# Sequence Variation in a Minibinder against a DUF2796 Domain-Containing Protein

The target was a DUF2796 domain-containing protein from *Sedimenticola selenatireducens*.

Target sequence: MKELRCCLNRRYKMRYSKITLLLLLTFGMVLSVHSEENRQHGVHEHGGGQLNVVVEKNTLMMDLSIPAMNVVGFEHPARNDDEQKQLEHSSDLLRDGSRIFMPSPSAKCVLEQVKIESALLETHANHDAEEGHADFDVSYLFACAEPMQLKSLTLTLFKMFPLTEHLQVQMITPAGQTGTELESDNPILNLQ

Starting binder sequence: SLENIRRVQELQYQIFRLEEDLYENNPGNIELYEKIWDLMLELRKVMYKVLYELFGGDDLGGEMKNQKRMFKLVIRALEYIMEKFKEELEKAKQ

Computed backbone of the complex, before any changes:
């Protein structure tokens, strides 16, 4: 009895996942627009940031880029213990991706990978980093057991980092490719 | 670089057709798994070529820098899918 139900569930999941691979075939159309005028006025504007999203099969991947000023309140290497503590604290918050990004609960997404990069975090970078210009670049990978239920993504980012007032969003999902903007008073991204 | 972009699209379509054959008609077929794996390896290779051809410049401005990051994110999605497919293939061999 249970063996038959397990087999049927596996077959449904396998058929569902095939549909999402086809959407990568439209990737060439996205590349053709890279020569258009740049309408963004920079991640480094006060209150700005960029979020890139890819939904493919059971995978929700995100790439967040925000100015270091919005993360730690400075853009230079840490100069004292207080700044070093702030750097460590803010980095730990950024690594806790399940608190920053809340996919639809019914999709049953689990954060599997996080990679944080910044000139402020490199062991040798305090002498080589460009002062007055630094970003935090963080990538997140969620694996979702019920990807058909992945309808939306709610961000707590604006509450956790209140200097971030808006995000420019680019996303590729089974529904297509789109751009939008998220703001602190409307922090919900529709993924469908 | 247009030739490599077209090659990416061709590989994606070939993988789609073989996955359809594998999962709908021939579940557990090792030869189909291995054919798909070889195409996924080639797809990743060509996608890295496209990445370096279009975005290998030293001075990328705002929109182009963001497009490079998006393209890298797509490559990471592919690599994760390949990892899970390889696990599936290895289980099928046991």
């Amino acid at each position: 009895m249970k063996e038959l139900r397990c087999c049927l569930n596996r077959r449904y999941k396998m058929r569902y996942s095939k549909i999402t691979l086809l959407l990568l075939l439209t990737f060439g159309m996205v590349l053709s627009v890279h020569s258009e005028e740049n309408r963004q006025h920079g991640v480094h504007e006060h209150g700005g940031g960029q979020l890139n999203v890819v939904v493919e099969k059971n995978t929700l991947m995100m790439d967040l880029s925000i100015p270091a000023m919005n993360v730690v309140g400075f853009e230079h290497p840490a100069r004292n213990d207080d700044e070093q503590k702030q750097l460590e604290h803010s980095s730990d918050l950024l690594r806790d991706g399940s608190r920053i990004f809340m996919p639809s609960p019914s999709a049953k997404c689990v954060l599997e990978q996080v990679k944080i990069e910044s000139a402020l975090l490199e062991t040798h970078a305090n002498h080589d980093a460009e002062e007055g210009h630094a970003d935090f670049d963080v990538s997140y990978l969620f694996a979702c057991a019920e990807p058909m239920q992945l309808k939306s993504l709610t961000l707590t980012l604006f509450k956790m980092f209140p200097l971030t007032e808006h995000l420019q969003v680019q996303m590729i999902t089974p529904a297509g490719q789109t751009g939008t903007e998220l703001e602190s008073d409307n922090p919900i991204l529709n993924l469908q | 670089s247009l030739e490599n972009i077209r090659r990416v699209q061709e590989l994606q379509y070939q993988i789609f057709r073989l996955e359809e054959d594998l999962y709908e008609n021939n579940p557990g077929n090792i030869e189909l798994y291995e054919k798909i794996w070889d195409l996924m390896l080639e797809l990743r290779k060509v996608m890295y070529k496209v990445l370096y051809e279009l975005f290998g410049g030293d001075d990328l401005g705002g929109e182009m820098k963001n497009q490079k990051r998006m393209f890298k994110l797509v490559i990471r999605a592919l690599e994760y899918i390949m990892e899970k497919f390889k696990e599936e293939l290895e289980k099928a061999k046991q």

All structures and effects described here were computed, the effects being judged from a structure prediction model's view of the interface; none was measured.

## 1. Candidate Q12T, N66I, I81E

Three binder residues were replaced. Gln12, on helix 1, packed on target Leu24 and Leu25 and hydrogen-bonded to the backbone of Leu25. On helix 3, Asn66 packed on target Gln50, and Ile81 lay against target Glu56 and Lys57.

The candidate was predicted to weaken binding, so the starting design remained the incumbent. Thr12 touched only target Thr20, Ile66 kept Gln50 and gained a hydrogen bond from its own backbone to Asn52, and Glu81 kept only Lys57. The shorter Thr12 probably cost the hydrogen bond that Gln12 had supplied.

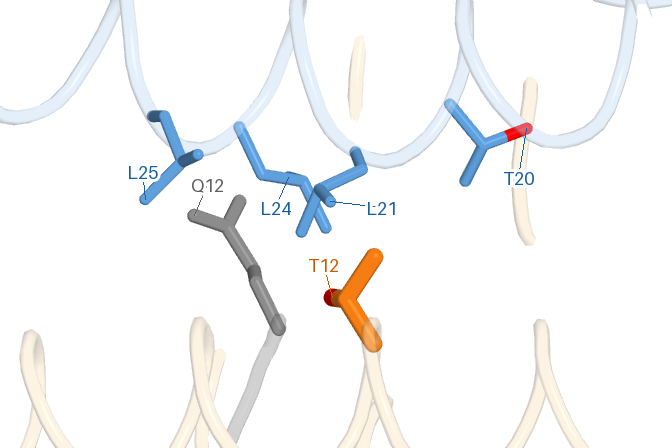
Close-up of Q12T near target Thr20, Leu21, Leu24 and Leu25, with the old side chain in gray, the new one in orange and target residues in blue. The close-ups each come from a single predicted structure, whose polar contacts are dashed; some don't hold up in repeat predictions, and the text doesn't count them.

## 2. Candidate V50W, R69D, R76W

Val50, on helix 2, had no steady contact with the target. Arg69, on helix 3, formed salt bridges with target Asp63 and Asp137. Arg76, on the same helix, packed on target Met61 and hydrogen-bonded to Ser139.

The candidate underperformed the incumbent in silico and was set aside. Trp50 reached target Val30, and Trp76 spread over Met61, Gln113, Lys115, Ser139, Tyr140 and Leu141. Asp69 kept only marginal contact with Asn52 and Asp63. The broad new tryptophan surface apparently did not compensate for placing a negative charge at position 69, close to target aspartates.

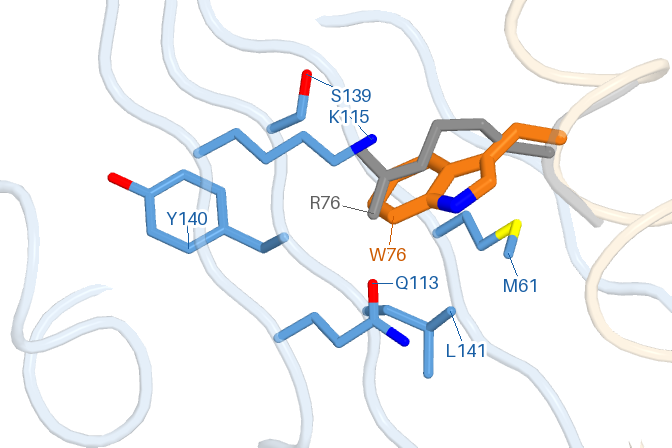
Close-up of R76W with target Met61, Gln113, Lys115, Ser139, Tyr140 and Leu141.

## 3. Candidate G62S, M70R, L73Y, R76K

All four replacements were on helix 3. Gly62 had no steady target contact. Met70 packed on target Asn52, Gln170, Met171 and Ile172, while Leu73 sat among Asn52, Val53, Val54, Met61, Met62 and Asp63. Arg76 packed on Met61 and hydrogen-bonded to Ser139.

The candidate was computed to be strongly unfavorable, and the incumbent stood. The model did not settle on a reliable placement for the binder, so no new contacts could be read. A likely contributor was M70R, which set a charged group where Met70 had met target Met171 and Ile172.

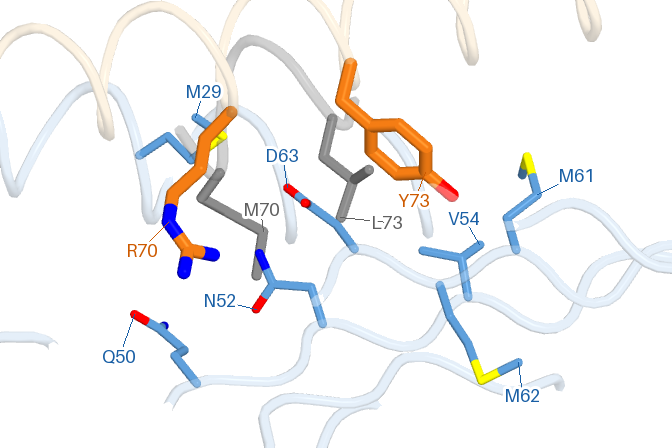
Close-up of L73Y and M70R with target Met29, Gln50, Asn52, Val54, Met61, Met62 and Asp63.

## 4. Candidate Y13D, N66D, R76K, Y80T

Tyr13, on helix 1, had no steady target contact. The other three positions were on helix 3: Asn66 packed on target Gln50, Arg76 touched Met61 and hydrogen-bonded to Ser139, and Tyr80 packed on Thr59 and Leu141 with a hydrogen bond to Glu112.

By the score, this candidate was inferior, and nothing was carried forward. Asp13 still made no steady contact, and Asp66 only grazed Gln50 and Asn52. Lys76 retained Met61 but not Ser139, and Thr80 retained only Thr59. The small Thr80 was probably too short to replace what Tyr80 had offered Leu141 and Glu112.

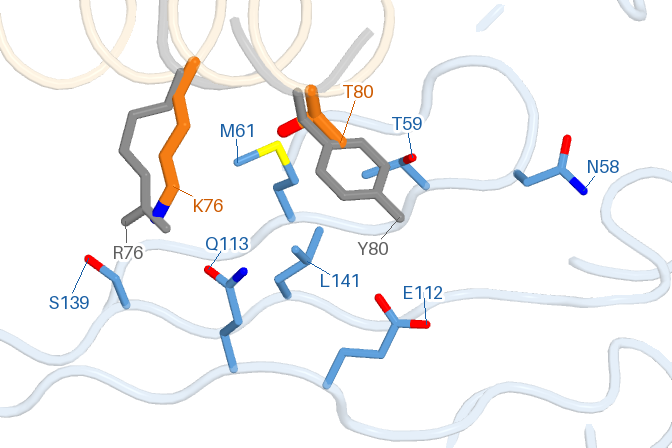
Close-up of Y80T and R76K with target Asn58, Thr59, Met61, Glu112, Gln113, Ser139 and Leu141.

## 5. Candidate Y13E, M70F, A77V, Y80R

Tyr13 again made no steady contact with the target. On helix 3, Met70 packed on target Asn52, Gln170, Met171 and Ile172, Ala77 lightly touched Val54 and Met61, and Tyr80 packed on Thr59 and Leu141 while hydrogen-bonding to Glu112.

This candidate was expected to be a stronger binder than the incumbent and replaced it, with all four replacements carried forward. Phe70 met the same four target residues as Met70. Val77 packed on Val54, Glu56 and Met61, and Arg80 kept Thr59 and Leu141 while forming a salt bridge with Glu112. Elsewhere, the salt bridge to Asp63 passed from Arg69 to Arg76. Pairing a positive side chain with Glu112 plausibly helped, though the four effects cannot be separated.

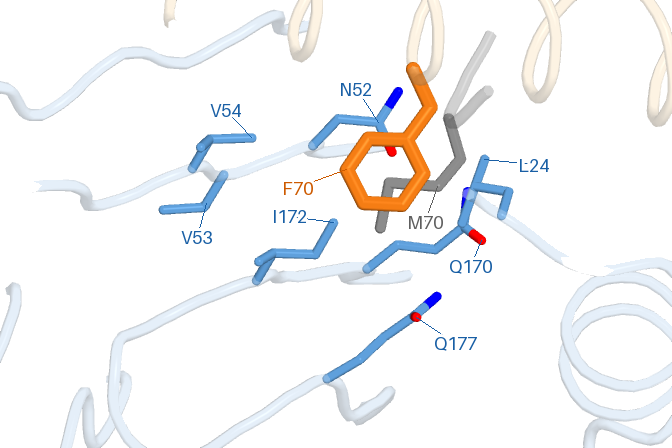
Close-up of M70F with target Leu24, Asn52, Val53, Val54, Gln170, Ile172 and Gln177.

## 6. Candidate R69K, I81K, K84L

These positions were all on helix 3. In the new incumbent, Arg69 packed on target Asp63 and formed a salt bridge with Asp137. Ile81 packed on Glu56 and Lys57, and Lys84 had no steady target contact.

The candidate outperformed the incumbent in silico, and its three replacements were carried forward. Lys69 kept the salt bridge with Asp137 and added a hydrogen bond to Ser65. Lys81 formed a salt bridge with Glu56, and Leu84 made slight contact with Thr59. Binder Val74 also came to pack on target Leu24. The new charge pair with Glu56 may have contributed, but no replacement was tested alone.

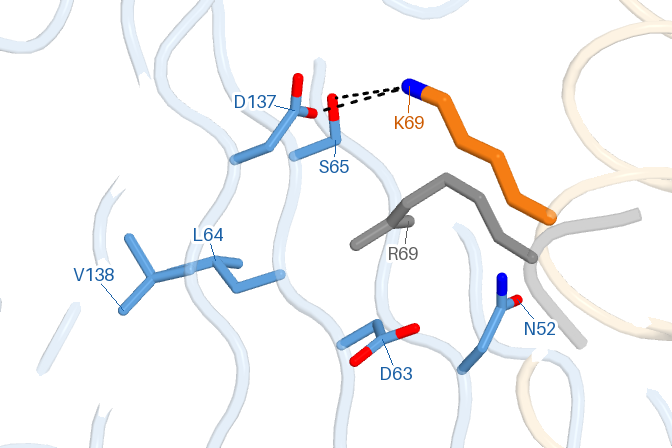
Close-up of R69K with target Asn52, Asp63, Leu64, Ser65, Asp137 and Val138.

## 7. Candidate L54F, Q67W, F71Q, R80F

Leu54, on helix 2, had no steady target contact. On helix 3, Gln67 hydrogen-bonded to target Gln170, Phe71 lightly touched Leu24, and Arg80 packed on Met61 and Leu141 while forming a salt bridge with Glu112.

The candidate was predicted to weaken binding severely; the incumbent was retained. With no dependable binding arrangement in the model, the new side chains could not be assigned contacts. One plausible cost was R80F, since phenylalanine carries no charge to pair with Glu112.

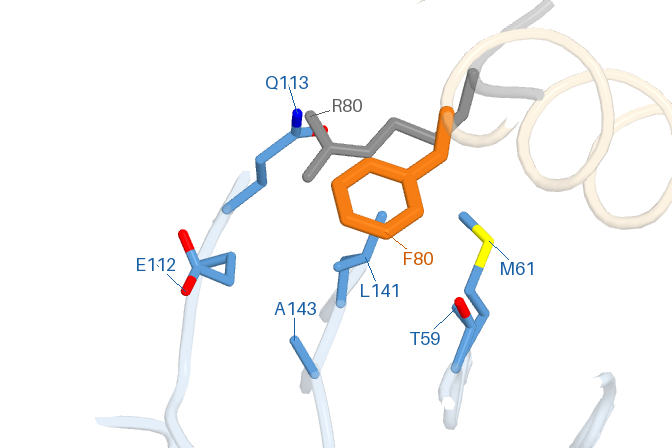
Close-up of R80F with target Thr59, Met61, Glu112, Gln113, Leu141 and Ala143.

## 8. Candidate Q12G, E24Y, L73K

On helix 1, Gln12 now packed on target Leu21 and Leu22 and hydrogen-bonded to the backbone of Leu21, while Glu24 made slight contact with Met14. Leu73, on helix 3, packed on Asn52, Val53, Val54, Met61 and Asp63.

Expected to be a far weaker binder, the candidate was rejected. Its predicted placement was too uncertain to interpret contact by contact. L73K probably hurt by setting a charge in the greasy surroundings of Val53, Val54 and Met61, and Gly12 had no side chain with which to hydrogen-bond.

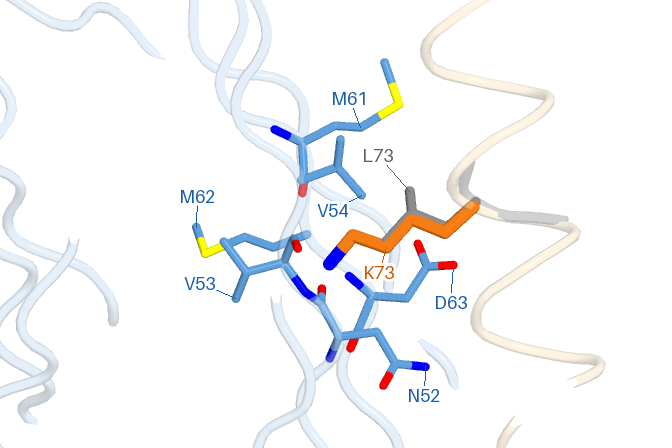
Close-up of L73K, laid onto the earlier design's pose, with target Asn52, Val53, Val54, Met61, Met62 and Asp63.

## 9. Candidate F16A, E20Q, R76M, V77M

On helix 1, Phe16 packed on target Lys18 and Glu20 on Met14. On helix 3, Arg76 formed a salt bridge with Asp63, and Val77 packed on Val54, Glu56 and Met61.

The candidate was level with the incumbent by the score, so the incumbent was kept. Ala16 made only light contact with Ser17 and Lys18, and Gln20 had no steady contact. Met76 packed on Met61, while Met77 held Val77's contacts and added Val55 and Thr59. The additional nonpolar contact at position 77 may have offset the losses, including that of the salt bridge.

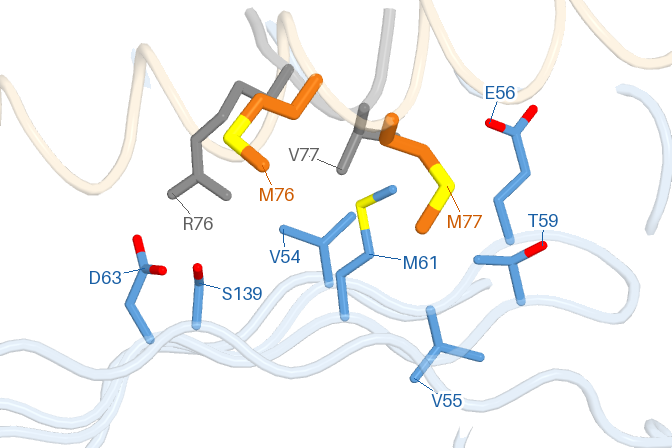
Close-up of V77M and R76M with target Val54, Val55, Glu56, Thr59, Met61, Asp63 and Ser139.

## 10. Candidate F16L, F70H, L73Q

Phe16, on helix 1, packed on target Lys18. On helix 3, Phe70 packed on Asn52, Gln170, Met171 and Ile172, and Leu73 on Asn52, Val53, Val54, Met61 and Asp63.

The computed effect was heavily unfavorable, leaving the incumbent in place. The model offered no trustworthy pose from which to read contacts. F70H and L73Q both put more polar side chains beside nonpolar target residues, which is a likely source of the loss, although F16L was changed at the same time.

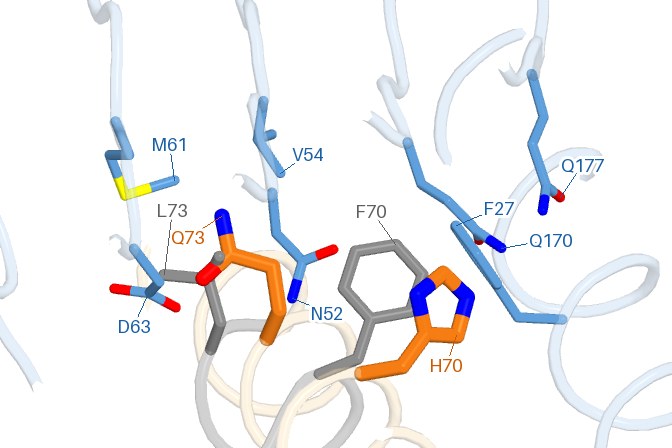
Close-up of F70H and L73Q with target Phe27, Asn52, Val54, Met61, Asp63, Gln170 and Gln177.

## 11. Candidate Q12M, F16Q, V77L

On helix 1, Gln12 packed on target Leu21 and Leu22 and hydrogen-bonded to the Leu21 backbone, while Phe16 packed on Lys18. Val77, on helix 3, packed on Val54, Glu56 and Met61.

This candidate was inferior by the score and was not adopted. Met12 packed on Thr20 and Leu23, Gln16 on Tyr16 and Ser17, and Leu77 kept Val77's contacts while adding Thr59. The gain at position 77 did not rescue the combination; methionine's inability to replace Gln12's hydrogen bond offers a plausible explanation.

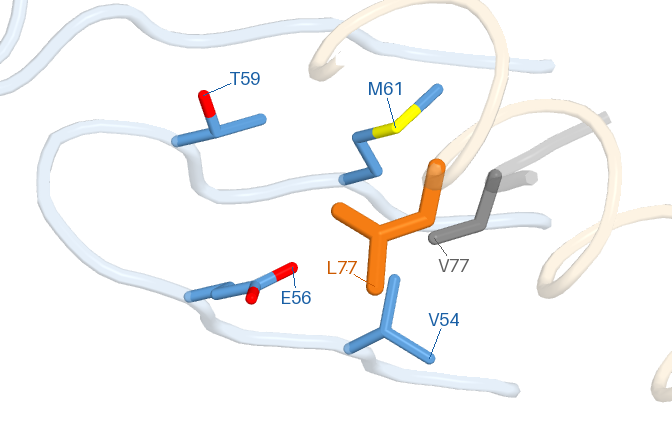
Close-up of V77L with target Val54, Glu56, Thr59 and Met61.

## 12. Candidate E63Y, F70L, L73F

All three residues were on helix 3. Glu63 lightly touched target Arg39. Phe70 packed on Asn52, Gln170, Met171 and Ile172, and Leu73 on Asn52, Val53, Val54, Met61 and Asp63.

The candidate was expected to be a weaker binder, and the incumbent was unchanged. Tyr63 hydrogen-bonded to Ser32, and Phe73 preserved Leu73's contacts while adding Met62. Leu70, however, touched only Met29 and Asn52. The smaller, non-aromatic Leu70 probably covered less of the surface that Phe70 had occupied.

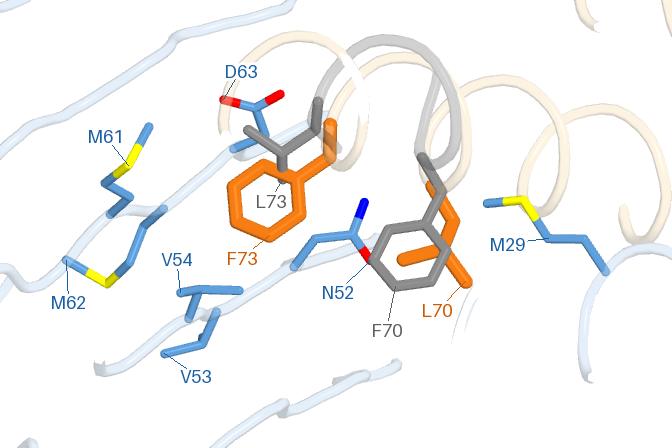
Close-up of L73F and F70L with target Met29, Asn52, Val53, Val54, Met61, Met62 and Asp63.

## 13. Candidate Q12H, E24I, E63K, Q67R

On helix 1, Gln12 packed on target Leu21 and Leu22 with a hydrogen bond to the Leu21 backbone, and Glu24 grazed Met14. On helix 3, Glu63 grazed Arg39, and Gln67 hydrogen-bonded to Gln170.

The candidate underperformed in silico, and the incumbent was kept. His12 packed on Ile19 and Leu22, Ile24 and Lys63 had no steady contacts, and Arg67 hydrogen-bonded to the backbone of Ser32. Losing the hydrogen bonds made by Gln12 and Gln67 may have outweighed the new one.

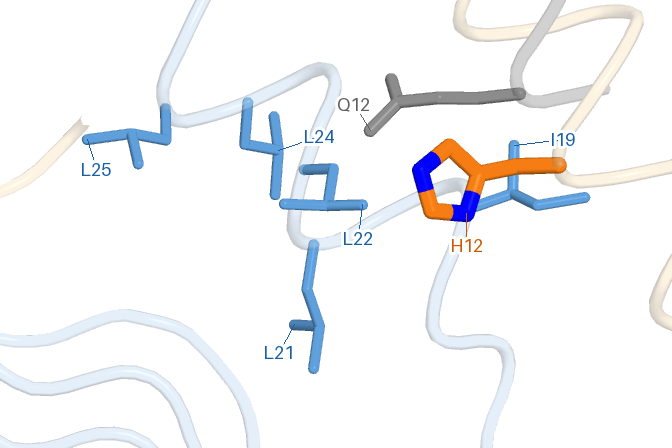
Close-up of Q12H with target Ile19, Leu21, Leu22, Leu24 and Leu25.

## 14. Candidate F71H, L73R, V77P

Again the replacements were confined to helix 3. Phe71 made slight contact with target Leu24, Leu73 packed on Asn52, Val53, Val54, Met61 and Asp63, and Val77 on Val54, Glu56 and Met61.

Binding was predicted to weaken greatly, and the candidate was discarded. No binding pose was predicted with enough certainty to describe new contacts. Proline commonly disrupts helices, so V77P may have disturbed helix 3, while L73R added a charge beside nonpolar target residues.

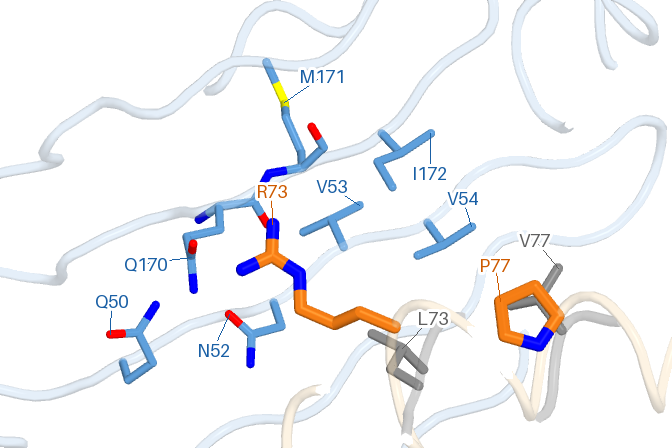
Close-up of L73R and V77P, laid onto the earlier design's pose, with target Gln50, Asn52, Val53, Val54, Gln170, Met171 and Ile172.

## 15. Candidate E24A, Q67H, F70Y

Glu24, on helix 1, lightly touched target Met14. On helix 3, Gln67 hydrogen-bonded to Gln170, and Phe70 packed on Asn52, Gln170, Met171 and Ile172.

The candidate was inferior by a wide margin, and the incumbent remained. Ala24 had no steady contact, His67 packed on Val33, and Tyr70 kept Asn52, Gln170 and Ile172 but not Met171. Tyrosine's added hydroxyl may have suited this nonpolar contact poorly, but the listed changes do not fully explain so large a loss.

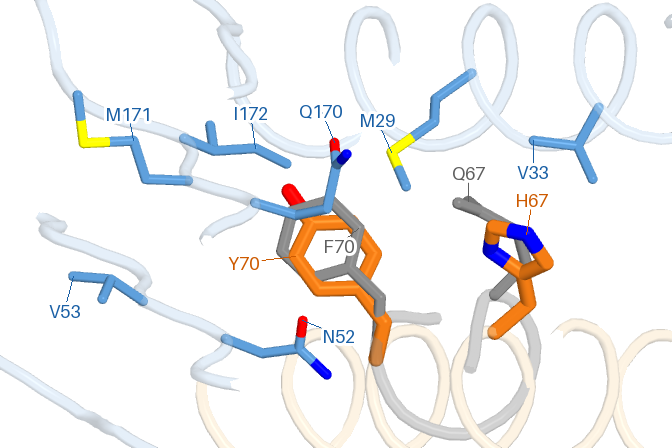
Close-up of F70Y and Q67H with target Met29, Val33, Asn52, Val53, Gln170, Met171 and Ile172.

## 16. Candidate Q12M, F70M, K81V

Gln12, on helix 1, packed on target Leu21 and Leu22 and hydrogen-bonded to the backbone of Leu21. On helix 3, Phe70 packed on Asn52, Gln170, Met171 and Ile172, and Lys81 formed a salt bridge with Glu56.

The replacements were together computed to be unfavorable and were not carried forward. Met12 barely reached Ile19 and Leu23, Met70 kept all four of Phe70's partners, and Val81 packed on Glu56 and Lys57. Uncharged Val81 could not maintain the salt bridge, a probable part of the cost alongside the lost hydrogen bond at position 12.

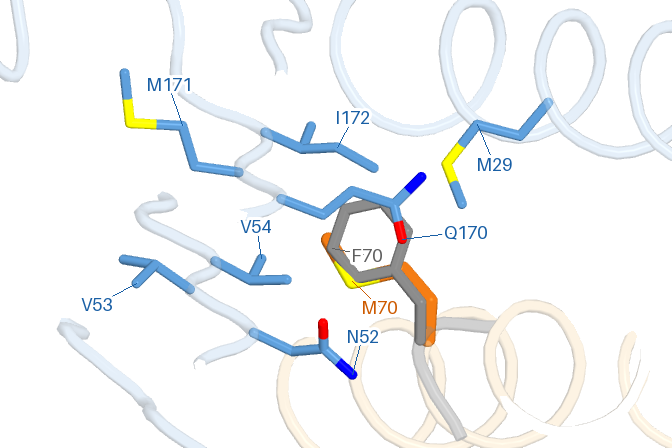
Close-up of F70M with target Met29, Asn52, Val53, Val54, Gln170, Met171 and Ile172.

## The best design and what the target favored

The best design by prediction was the one from candidate 6, combining Y13E, R69K, M70F, A77V, Y80R, I81K and K84L.

Final binder sequence: SLENIRRVQELQEQIFRLEEDLYENNPGNIELYEKIWDLMLELRKVMYKVLYELFGGDDLGGEMKNQKKFFKLVIRVLERKMELFKEELEKAKQ

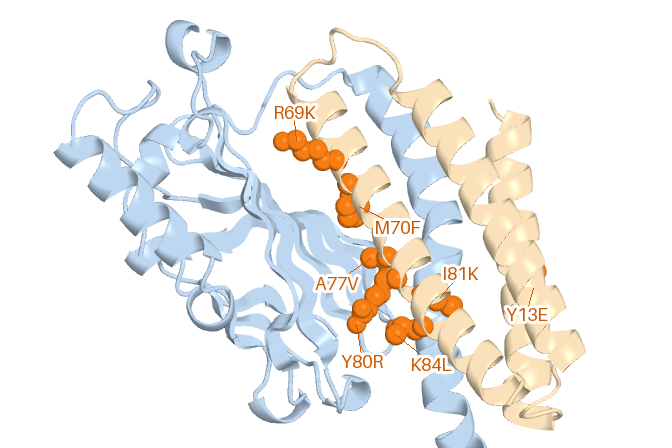
The whole final complex, with the target in pale blue, the binder in pale orange and the side chains that differ from the start shown as orange spheres.

The predictions favored a binder whose helix 3 carries most of the interface. Its nonpolar center was Leu73, against target Val53, Val54 and Met61. Every replacement there accompanied a loss, large for tyrosine, lysine, glutamine and arginine, and smaller for phenylalanine. Position 70 favored phenylalanine beside target Met171 and Ile172; arginine, histidine and tyrosine appeared in the heaviest losses. Position 77 suited a compact nonpolar residue such as valine, with methionine tolerated in one combination and proline best avoided.

Around this center, target acids favored positive partners: Lys69 for Asp137, Arg80 for Glu112 and Lys81 for Glu56. Negative or uncharged replacements at these positions accompanied losses. Arg76 paired with Asp63, but R76M occurred in a combination that scored level, so that contact seemed less essential.

On helix 1, Gln12 was worth keeping for its hydrogen bond to the target backbone, as threonine, glycine, methionine and histidine all came with weaker predictions. Gln67, which hydrogen-bonded to target Gln170, likewise had no successful substitute. Because replacements were always tested in combination, these preferences remain inferences about each position, not isolated effects.